# Antibody recognition of a Streptomyces nucleic acid-binding protein

The target was a nucleic acid-binding protein from Streptomyces.

Target sequence: MATTYDFPSDLLAGQEELHQVRAELSALLKRLPWSVEPLDGFSDENGWRKVERPASPGWSADEQAEVEKLRRRERELAVFVSTHRYWSEITGPDQVTARSELKRAHEDPARKTPPGNT

Starting antibody Fv, numbered sequentially along each chain: VH: QVHLVQSGSELKKPGASVKVSCKASGYDFDMYAVKWVRQAPGQGLEWMGWINELADKPAYAQGFTGRFVFSLDTSVDTAFLEISSLKTEDTGIYYCATGEPDYAGFFRFFSGDTEVWGRGTLVTVSS VL: QSVLTQPPSASGTPGQSVNISCSGSSSNIRRSYFYWYQQLPGTAPKLLIYRNNKRASGVPDRFSGSKSDTSASLAISGLRSEDEADYYCATVDLRTLTMLFGGGTKLTVL

This is the structural model for those sequences.
Amino acid sequence: MATTYDFPSDLLAGQEELHQVRAELSALLKRLPWSVEPLDGFSDENGWRKVERPASPGWSADEQAEVEKLRRRERELAVFVSTHRYWSEITGPDQVTARSELKRAHEDPARKTPPGNT
Amino acid sequence: QVHLVQSGSELKKPGASVKVSCKASGYDFDMYAVKWVRQAPGQGLEWMGWINELADKPAYAQGFTGRFVFSLDTSVDTAFLEISSLKTEDTGIYYCATGEPDYAGFFRFFSGDTEVWGRGTLVTVSS
Amino acid sequence: QSVLTQPPSASGTPGQSVNISCSGSSSNIRRSYFYWYQQLPGTAPKLLIYRNNKRASGVPDRFSGSKSDTSASLAISGLRSEDEADYYCATVDLRTLTMLFGGGTKLTVL
Repeated sequence: MATTYDFPSDLLAGQEELHQVRAELSALLKRLPWSVEPLDGFSDENGWRKVERPASPGWSADEQAEVEKLRRRERELAVFVSTHRYWSEITGPDQVTARSELKRAHEDPARKTPPGNT
Repeated sequence: QVHLVQSGSELKKPGASVKVSCKASGYDFDMYAVKWVRQAPGQGLEWMGWINELADKPAYAQGFTGRFVFSLDTSVDTAFLEISSLKTEDTGIYYCATGEPDYAGFFRFFSGDTEVWGRGTLVTVSS
Repeated sequence: QSVLTQPPSASGTPGQSVNISCSGSSSNIRRSYFYWYQQLPGTAPKLLIYRNNKRASGVPDRFSGSKSDTSASLAISGLRSEDEADYYCATVDLRTLTMLFGGGTKLTVL
């Protein structure tokens, strides 16, 4: 039996921003070099397989600051969502399910919002 | 104040499979990177690799690129280690660990000043 | 094939200082960072030192780490009986981007 949870609007907005910040951080990290500090590339043919890794120019100060800004916002939102007082209104067995459904609320058009008087 | 709870001990025969779980609990946490470490009885620590939800696929240490599969279910904050075709030399304690990345270091996905470990899952493989 | 070598054991008396060495020889780790872990009997490892010489949260300042070239050292001053444990160094092999553990050092305090 599925239970529909009426999440407060601020909790929904916080979760949505958390998803957006994580997507933005993921995209940034995928563009940035794999190491924060500069490192020379490797080319190593020991054994039966060649191992290669490109050089990393490292991250600029601006890039490091941008990552830290996004990480800070991510932490703030994670704390806000996880410690929201709404969770004290959910009885123990349902909390795991409710938290899981909140994390996926942005993916499910069928959960089109209760009007929610929040 | 993250806490990792691992599944209980397993007794298996050679050739069987096992799936170890590692569940995070606590607020302000999202399990996006989990490291796995093996310790055979009376032996040292052995790095197995990691899984990171921000990466395309798990990374495995040499020697763990075959029968070992990491997976992550972020909807329930649980990481899994599956070992197929178990051998007696797979006997050991399997630890999971997670922590805040060290963005000031070389590698954005290795731990900084905090790191949390599960208590370990003993897997015993004997005939 | 990077290997980190630690002495298999070390000992000291309460109040004494002890150093635990961690020797590597591969250029793959020369520019990498060292980490130190404490494993008390029957428990999971605990991070003590990250990035060569930074203490993890909650670690007393009598624990300190250092690095020279491809080797590292953990220093423990003011030994206490509760420091009796296994100690592991670790580093990241920059070729494979994987962590390597040393073989561990059993510290006896008495």

All structures and binding effects here are model predictions, and experiments might show something different.

## CDR-H3 and CDR-L3 at the target's W34–F42 stretch

Round 1 combined heavy-chain L54Y and F106W with light-chain L94S and R95Y. Originally, L54 lay against target S26, F106 and L94 against target L39, and R95 against target F42; L94 also made a backbone hydrogen bond with target R53. Against the starting design, predicted binding was weaker. No reliable bound arrangement emerged, leaving the cause unclear.

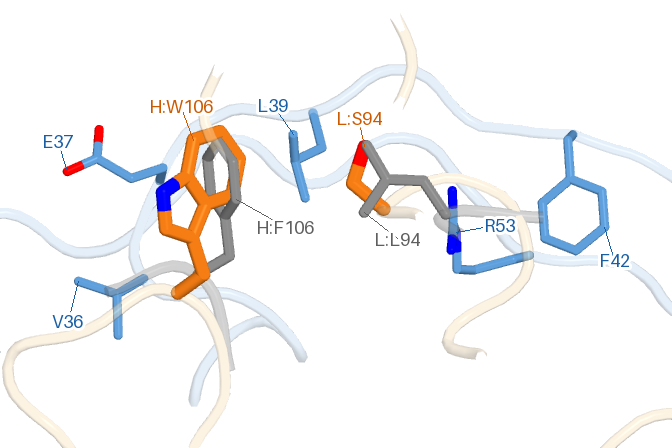
Heavy-chain F106W and light-chain L94S near target L39, F42 and R53, with old side chains gray, new ones orange and target residues blue. Throughout, dashed lines are the polar contacts of just the one model drawn; the discussion ignores those that don't recur across predictions.

Round 2 made heavy-chain D30F, A104Q, F106E and R108Y. D30 had formed a salt bridge with target R22, and F106 had met target L39; A104 grazed target E37, and R108 target L29 and W34. Probably, the mutations left binding about as tight in the model. F30 still touched R22 without the charge pairing, while the other new residues only brushed target W34–V36. Gains and losses may have cancelled.

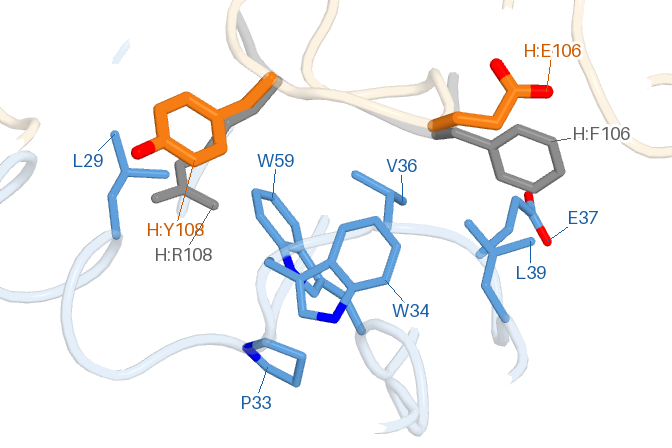
Heavy-chain F106E and R108Y near target L29, W34 and L39.

Round 3 tested heavy-chain F106W alone, enlarging the ring beside target L39. Placed in the running best, it seemed unfavorable to predicted binding. The complex could not be modelled reliably; the indole may have been too bulky.

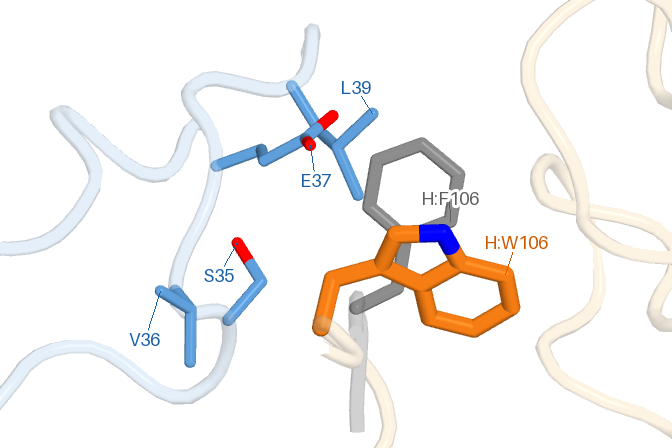
Heavy-chain F106W near target V36, E37 and L39.

Round 4 replaced that same ring at target L39 with a short amide, heavy-chain F106N. Under this variant, interaction was predicted to be disfavored. Again the bound geometry was uncertain. Asparagine perhaps surrendered the nonpolar contact without supplying a substitute.

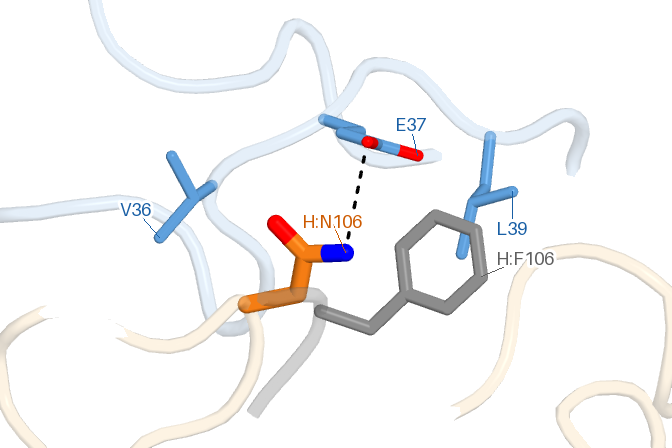
Heavy-chain F106N near target V36, E37 and L39.

## The target's R22–K30 helix and its surroundings

Round 5 paired heavy-chain D30F, at the salt bridge to target R22, with light-chain L97E, where leucine touched target W34 and R53. This binder roughly matched the running best in predicted binding. F30 lost the bridge and E97 left W34, but E97 paired with R53 and light-chain R31 with target D40, plausibly compensating.

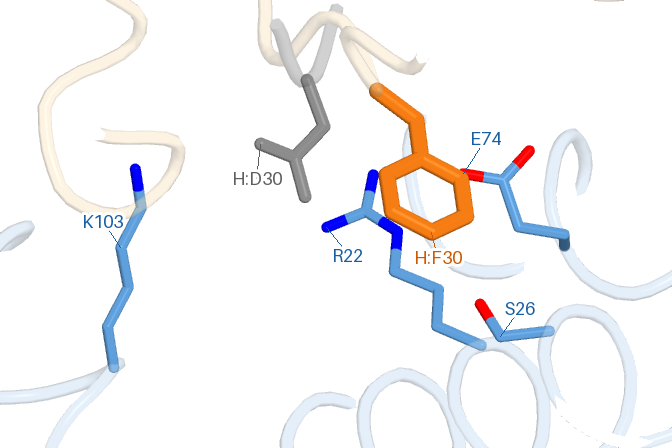
Heavy-chain D30F near target R22, E74 and K103.

Round 6 combined heavy-chain D30F, F106N and R108Y with light-chain L94Y. The old heavy-chain residues met target R22, L39 and, lightly, L29 and W34; L94 met target L39 and R53. Against the running best, predicted binding was about equivalent. The antibody shifted: F30 lay against target R22, L25 and E74, N106 and Y108 had no stable partners, and Y94 kept L39 but lost the backbone bond to R53. Broader packing by F30 may have offset the losses.

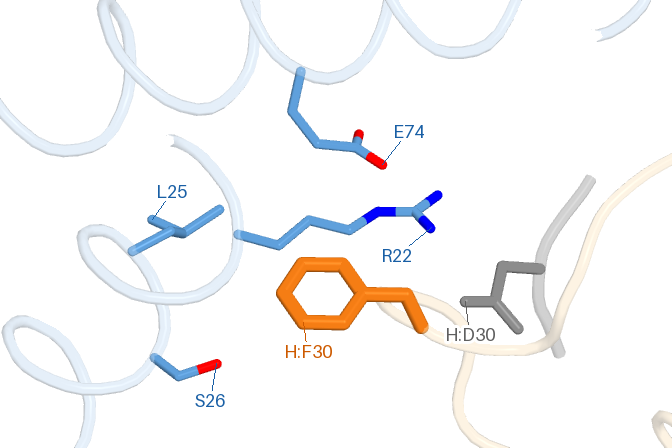
Heavy-chain D30F near target R22, L25 and E74, with the old binder superimposed on the new pose.

Round 7 made heavy-chain A55L and R108Y, still on the starting design. A55 had no lasting contact, and R108 only skimmed target L29 and W34. The pair probably left the binder holding more tightly, by prediction, and was carried forward. Y108 hydrogen-bonded to the L29 backbone, L55 brushed target L29 and K30, and heavy-chain S75 gained a backbone hydrogen bond with target S100. A better fit at the helix end was a likely reason, though neither mutation was isolated.

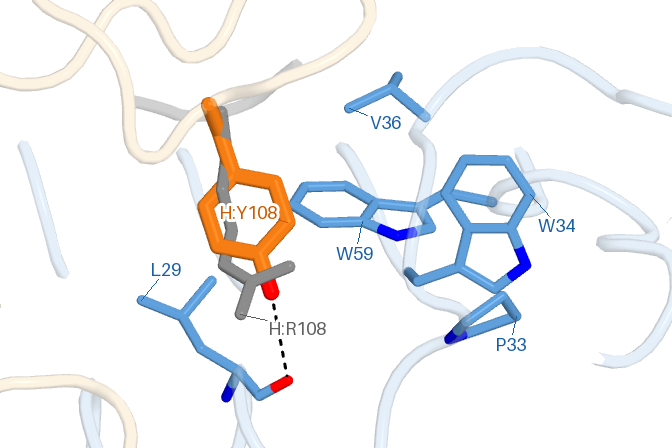
Heavy-chain R108Y near target L29, W34 and W59.

## CDR-H3 and CDR-H1 across the target's loop and helices

Round 8 made heavy-chain Y27G, Y103L, G105A and F106G. Y103 had rested on target L29, V67 and R71, and F106 on target L39; Y27 grazed target S82 and R99, and G105 target V36. In the running best, the set seemed unfavorable to computed binding. The antibody moved, L103 met target W59 and V67, G106 lost L39, and heavy-chain F107 lost target W34. Stripping out several aromatic rings probably removed too much complementary surface.

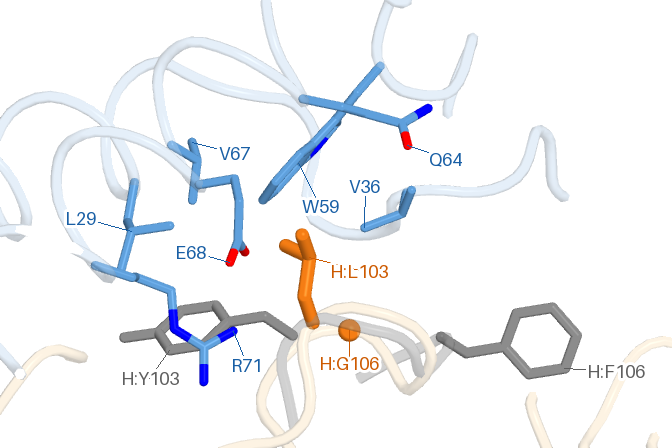
Heavy-chain Y103L and F106G near target V36, W59, V67 and R71.

Round 9 tried heavy-chain F106Q at the contact with target L39. Under this variant, interaction was predicted to be essentially unaffected, and the running best stood. Q106 lay against target E37 and made a backbone-to-backbone hydrogen bond with target V36. These contacts apparently replaced the ring's contribution, with glutamine perhaps reaching where asparagine could not.

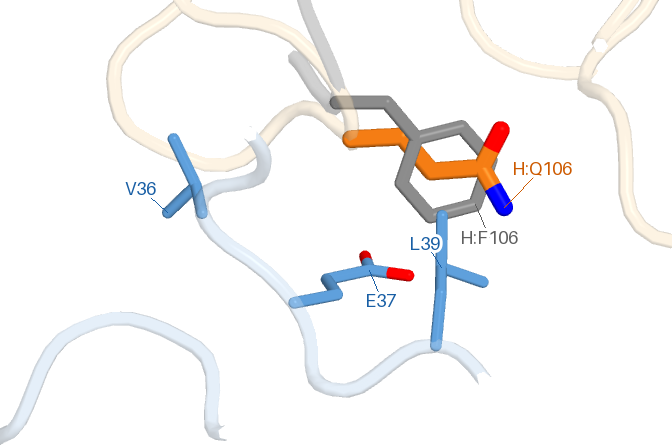
Heavy-chain F106Q near target V36, E37 and L39.

Round 10 made heavy-chain F29Y, at a position without sustained target contact. This binder roughly matched the running best in the predictions and was set aside. Heavy-chain L54 gained target L25, but Y29 found no target partner, so its hydroxyl presumably added little.

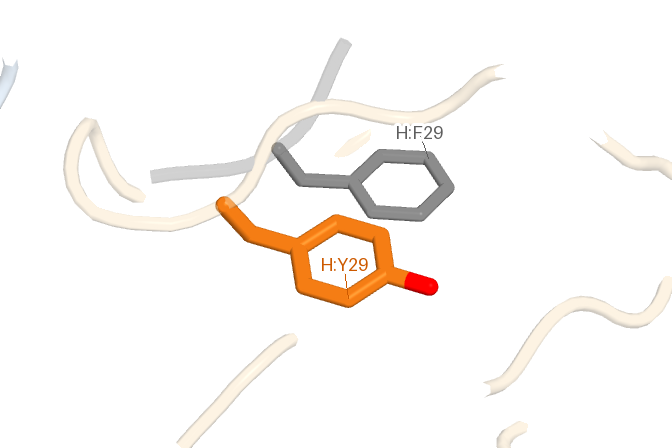
Heavy-chain F29Y, with no target residue close enough to draw.

Round 11 combined heavy-chain M31A, N52F and F106Q with light-chain S27K. Only F106 had a steady partner, target L39. Against the running best, predicted binding was stronger, and all four were kept. A31 made a backbone hydrogen bond with target R71, F52 brushed target L29, Q106 again engaged target V36 and E37, and K27 stayed unengaged. Since F106Q alone had been neutral, the gain probably needed at least one companion mutation.

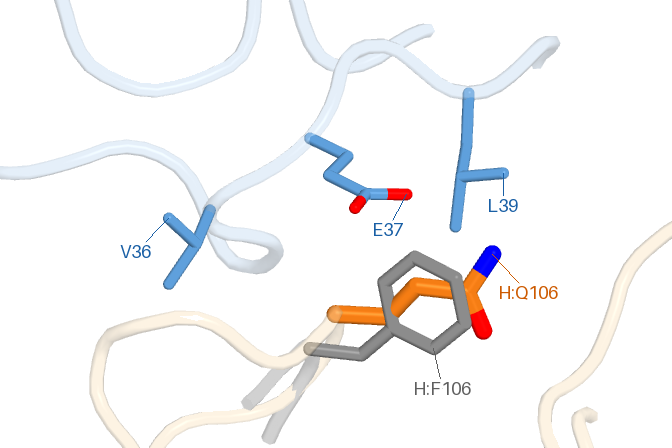
Heavy-chain F106Q beside target V36, E37 and L39.

Round 12 made heavy-chain D30L and G105N. D30 had paired with target R22, while G105 skimmed target V36. Probably, these left the binder holding far less tightly, as modelled. N105 still skimmed V36, but L30 disengaged, heavy-chain E100 lost its salt bridge to target R71, and heavy-chain Y103 lost target W59. Variants containing D30F had tolerated losing the charge, so leucine's failure to pack, or a CDR-H3 strained without its glycine, may have mattered more.

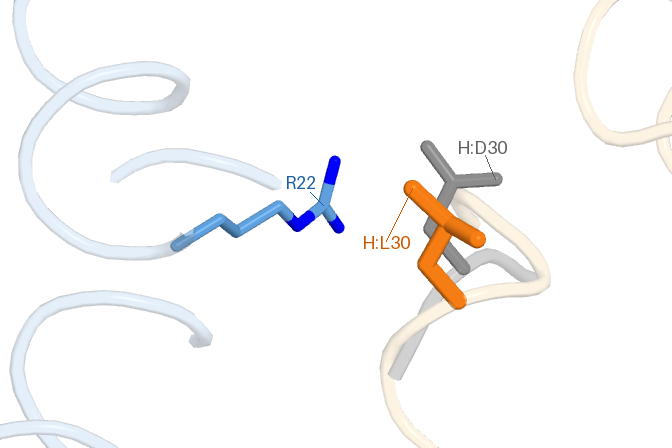
Heavy-chain D30L near target R22.

Round 13 made heavy-chain A33I, where alanine had no persistent target contact. Placed in the running best, it seemed favorable to predicted binding and was retained. I33 also stayed off the target. Heavy-chain F52 settled against target L29, while heavy-chain Y108 lost target V36 and light-chain R95 lost target F42. These contacts did not clearly explain the gain; the larger, branched side chain may have braced the loops from within.

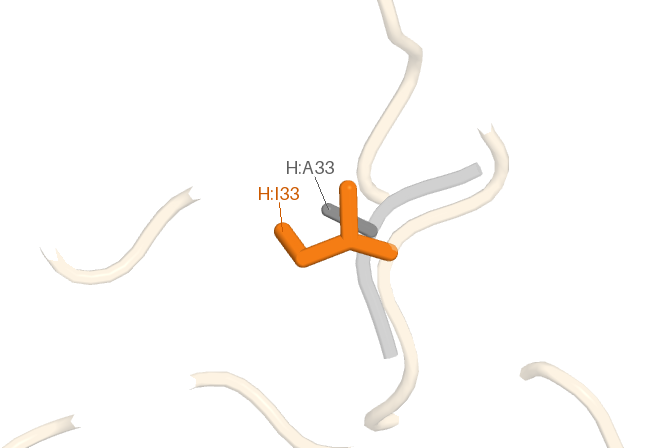
Heavy-chain A33I, with no target residue near enough to show.

## The charged flanks

Round 14 made heavy-chain D28Y, L54T, D56E and E100Y. Salt bridges had joined D28 to target R22 and K103, D56 to target K30, and E100 to target R71 and R75; L54 lay along target L25, S26 and L29. Under this variant, interaction was predicted to be strongly disfavored. All those bridges vanished. Y28 met target A78 and V79, Y100 leaned on R71 and R75, T54 lost L29, and E56 disengaged despite keeping its charge. Aromatic packing apparently could not replace charge pairing, though no single mutation could be blamed.

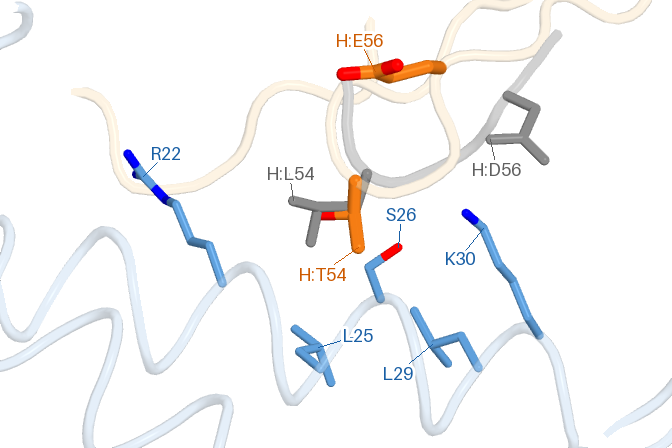
Heavy-chain L54T and D56E near target L25, S26, L29 and K30.

Round 15 paired heavy-chain F107L with light-chain R95Q. F107 had covered target W34, S35 and L39; R95 had touched target V51, paired with target D44 and made a backbone hydrogen bond with target R53. This binder approximately matched the running best in predicted binding and was not adopted. L107 kept W34 and S35, and Q95 moved to target F42. New backbone bonds, from heavy-chain S75 and Q106 to target S100 and E37 respectively, may have compensated.

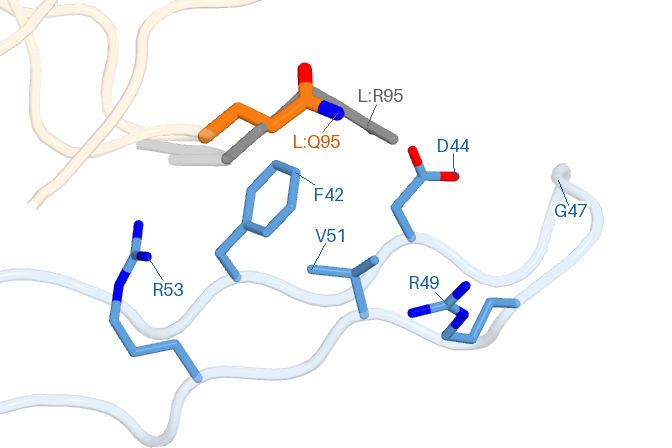
Light-chain R95Q near target F42, D44, V51 and R53.

## The whole interface

The overall best came from round 13 and was predicted to bind far better than the start. It carried heavy-chain M31A, A33I, N52F, A55L, F106Q and R108Y, with light-chain S27K.

Final sequences: VH: QVHLVQSGSELKKPGASVKVSCKASGYDFDAYIVKWVRQAPGQGLEWMGWIFELLDKPAYAQGFTGRFVFSLDTSVDTAFLEISSLKTEDTGIYYCATGEPDYAGQFYFFSGDTEVWGRGTLVTVSS VL: QSVLTQPPSASGTPGQSVNISCSGSSKNIRRSYFYWYQQLPGTAPKLLIYRNNKRASGVPDRFSGSKSDTSASLAISGLRSEDEADYYCATVDLRTLTMLFGGGTKLTVL

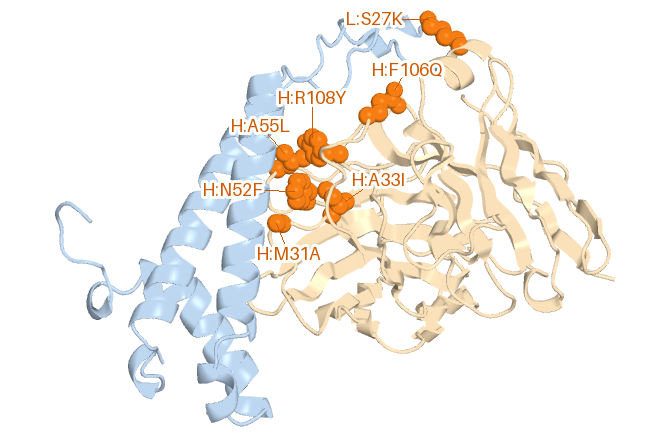
The final complex, with the target pale blue, the binder pale orange and side chains changed from the start as orange spheres.

The predictions favored carboxylates facing the target's basic helices: heavy-chain D28 and D30 at R22 and K103, D56 at K30, and E100 at R71 and R75. They also favored nonpolar and aromatic side chains around target L29, supplied by heavy-chain F52, L54, Y103 and Y108, with isoleucine at heavy-chain position 33 apparently helping indirectly.

Along the target's W34–L39 loop, heavy-chain position 106 accepted phenylalanine or glutamine, and position 107 a hydrophobic side chain. Light-chain L94 and L97 covered target W34, while the light-chain R95 salt bridge appeared replaceable. The predictions argued against tryptophan or asparagine alone at heavy-chain 106, against heavy-chain D30L with G105N, and against removing several aromatic rings or acidic contacts at once.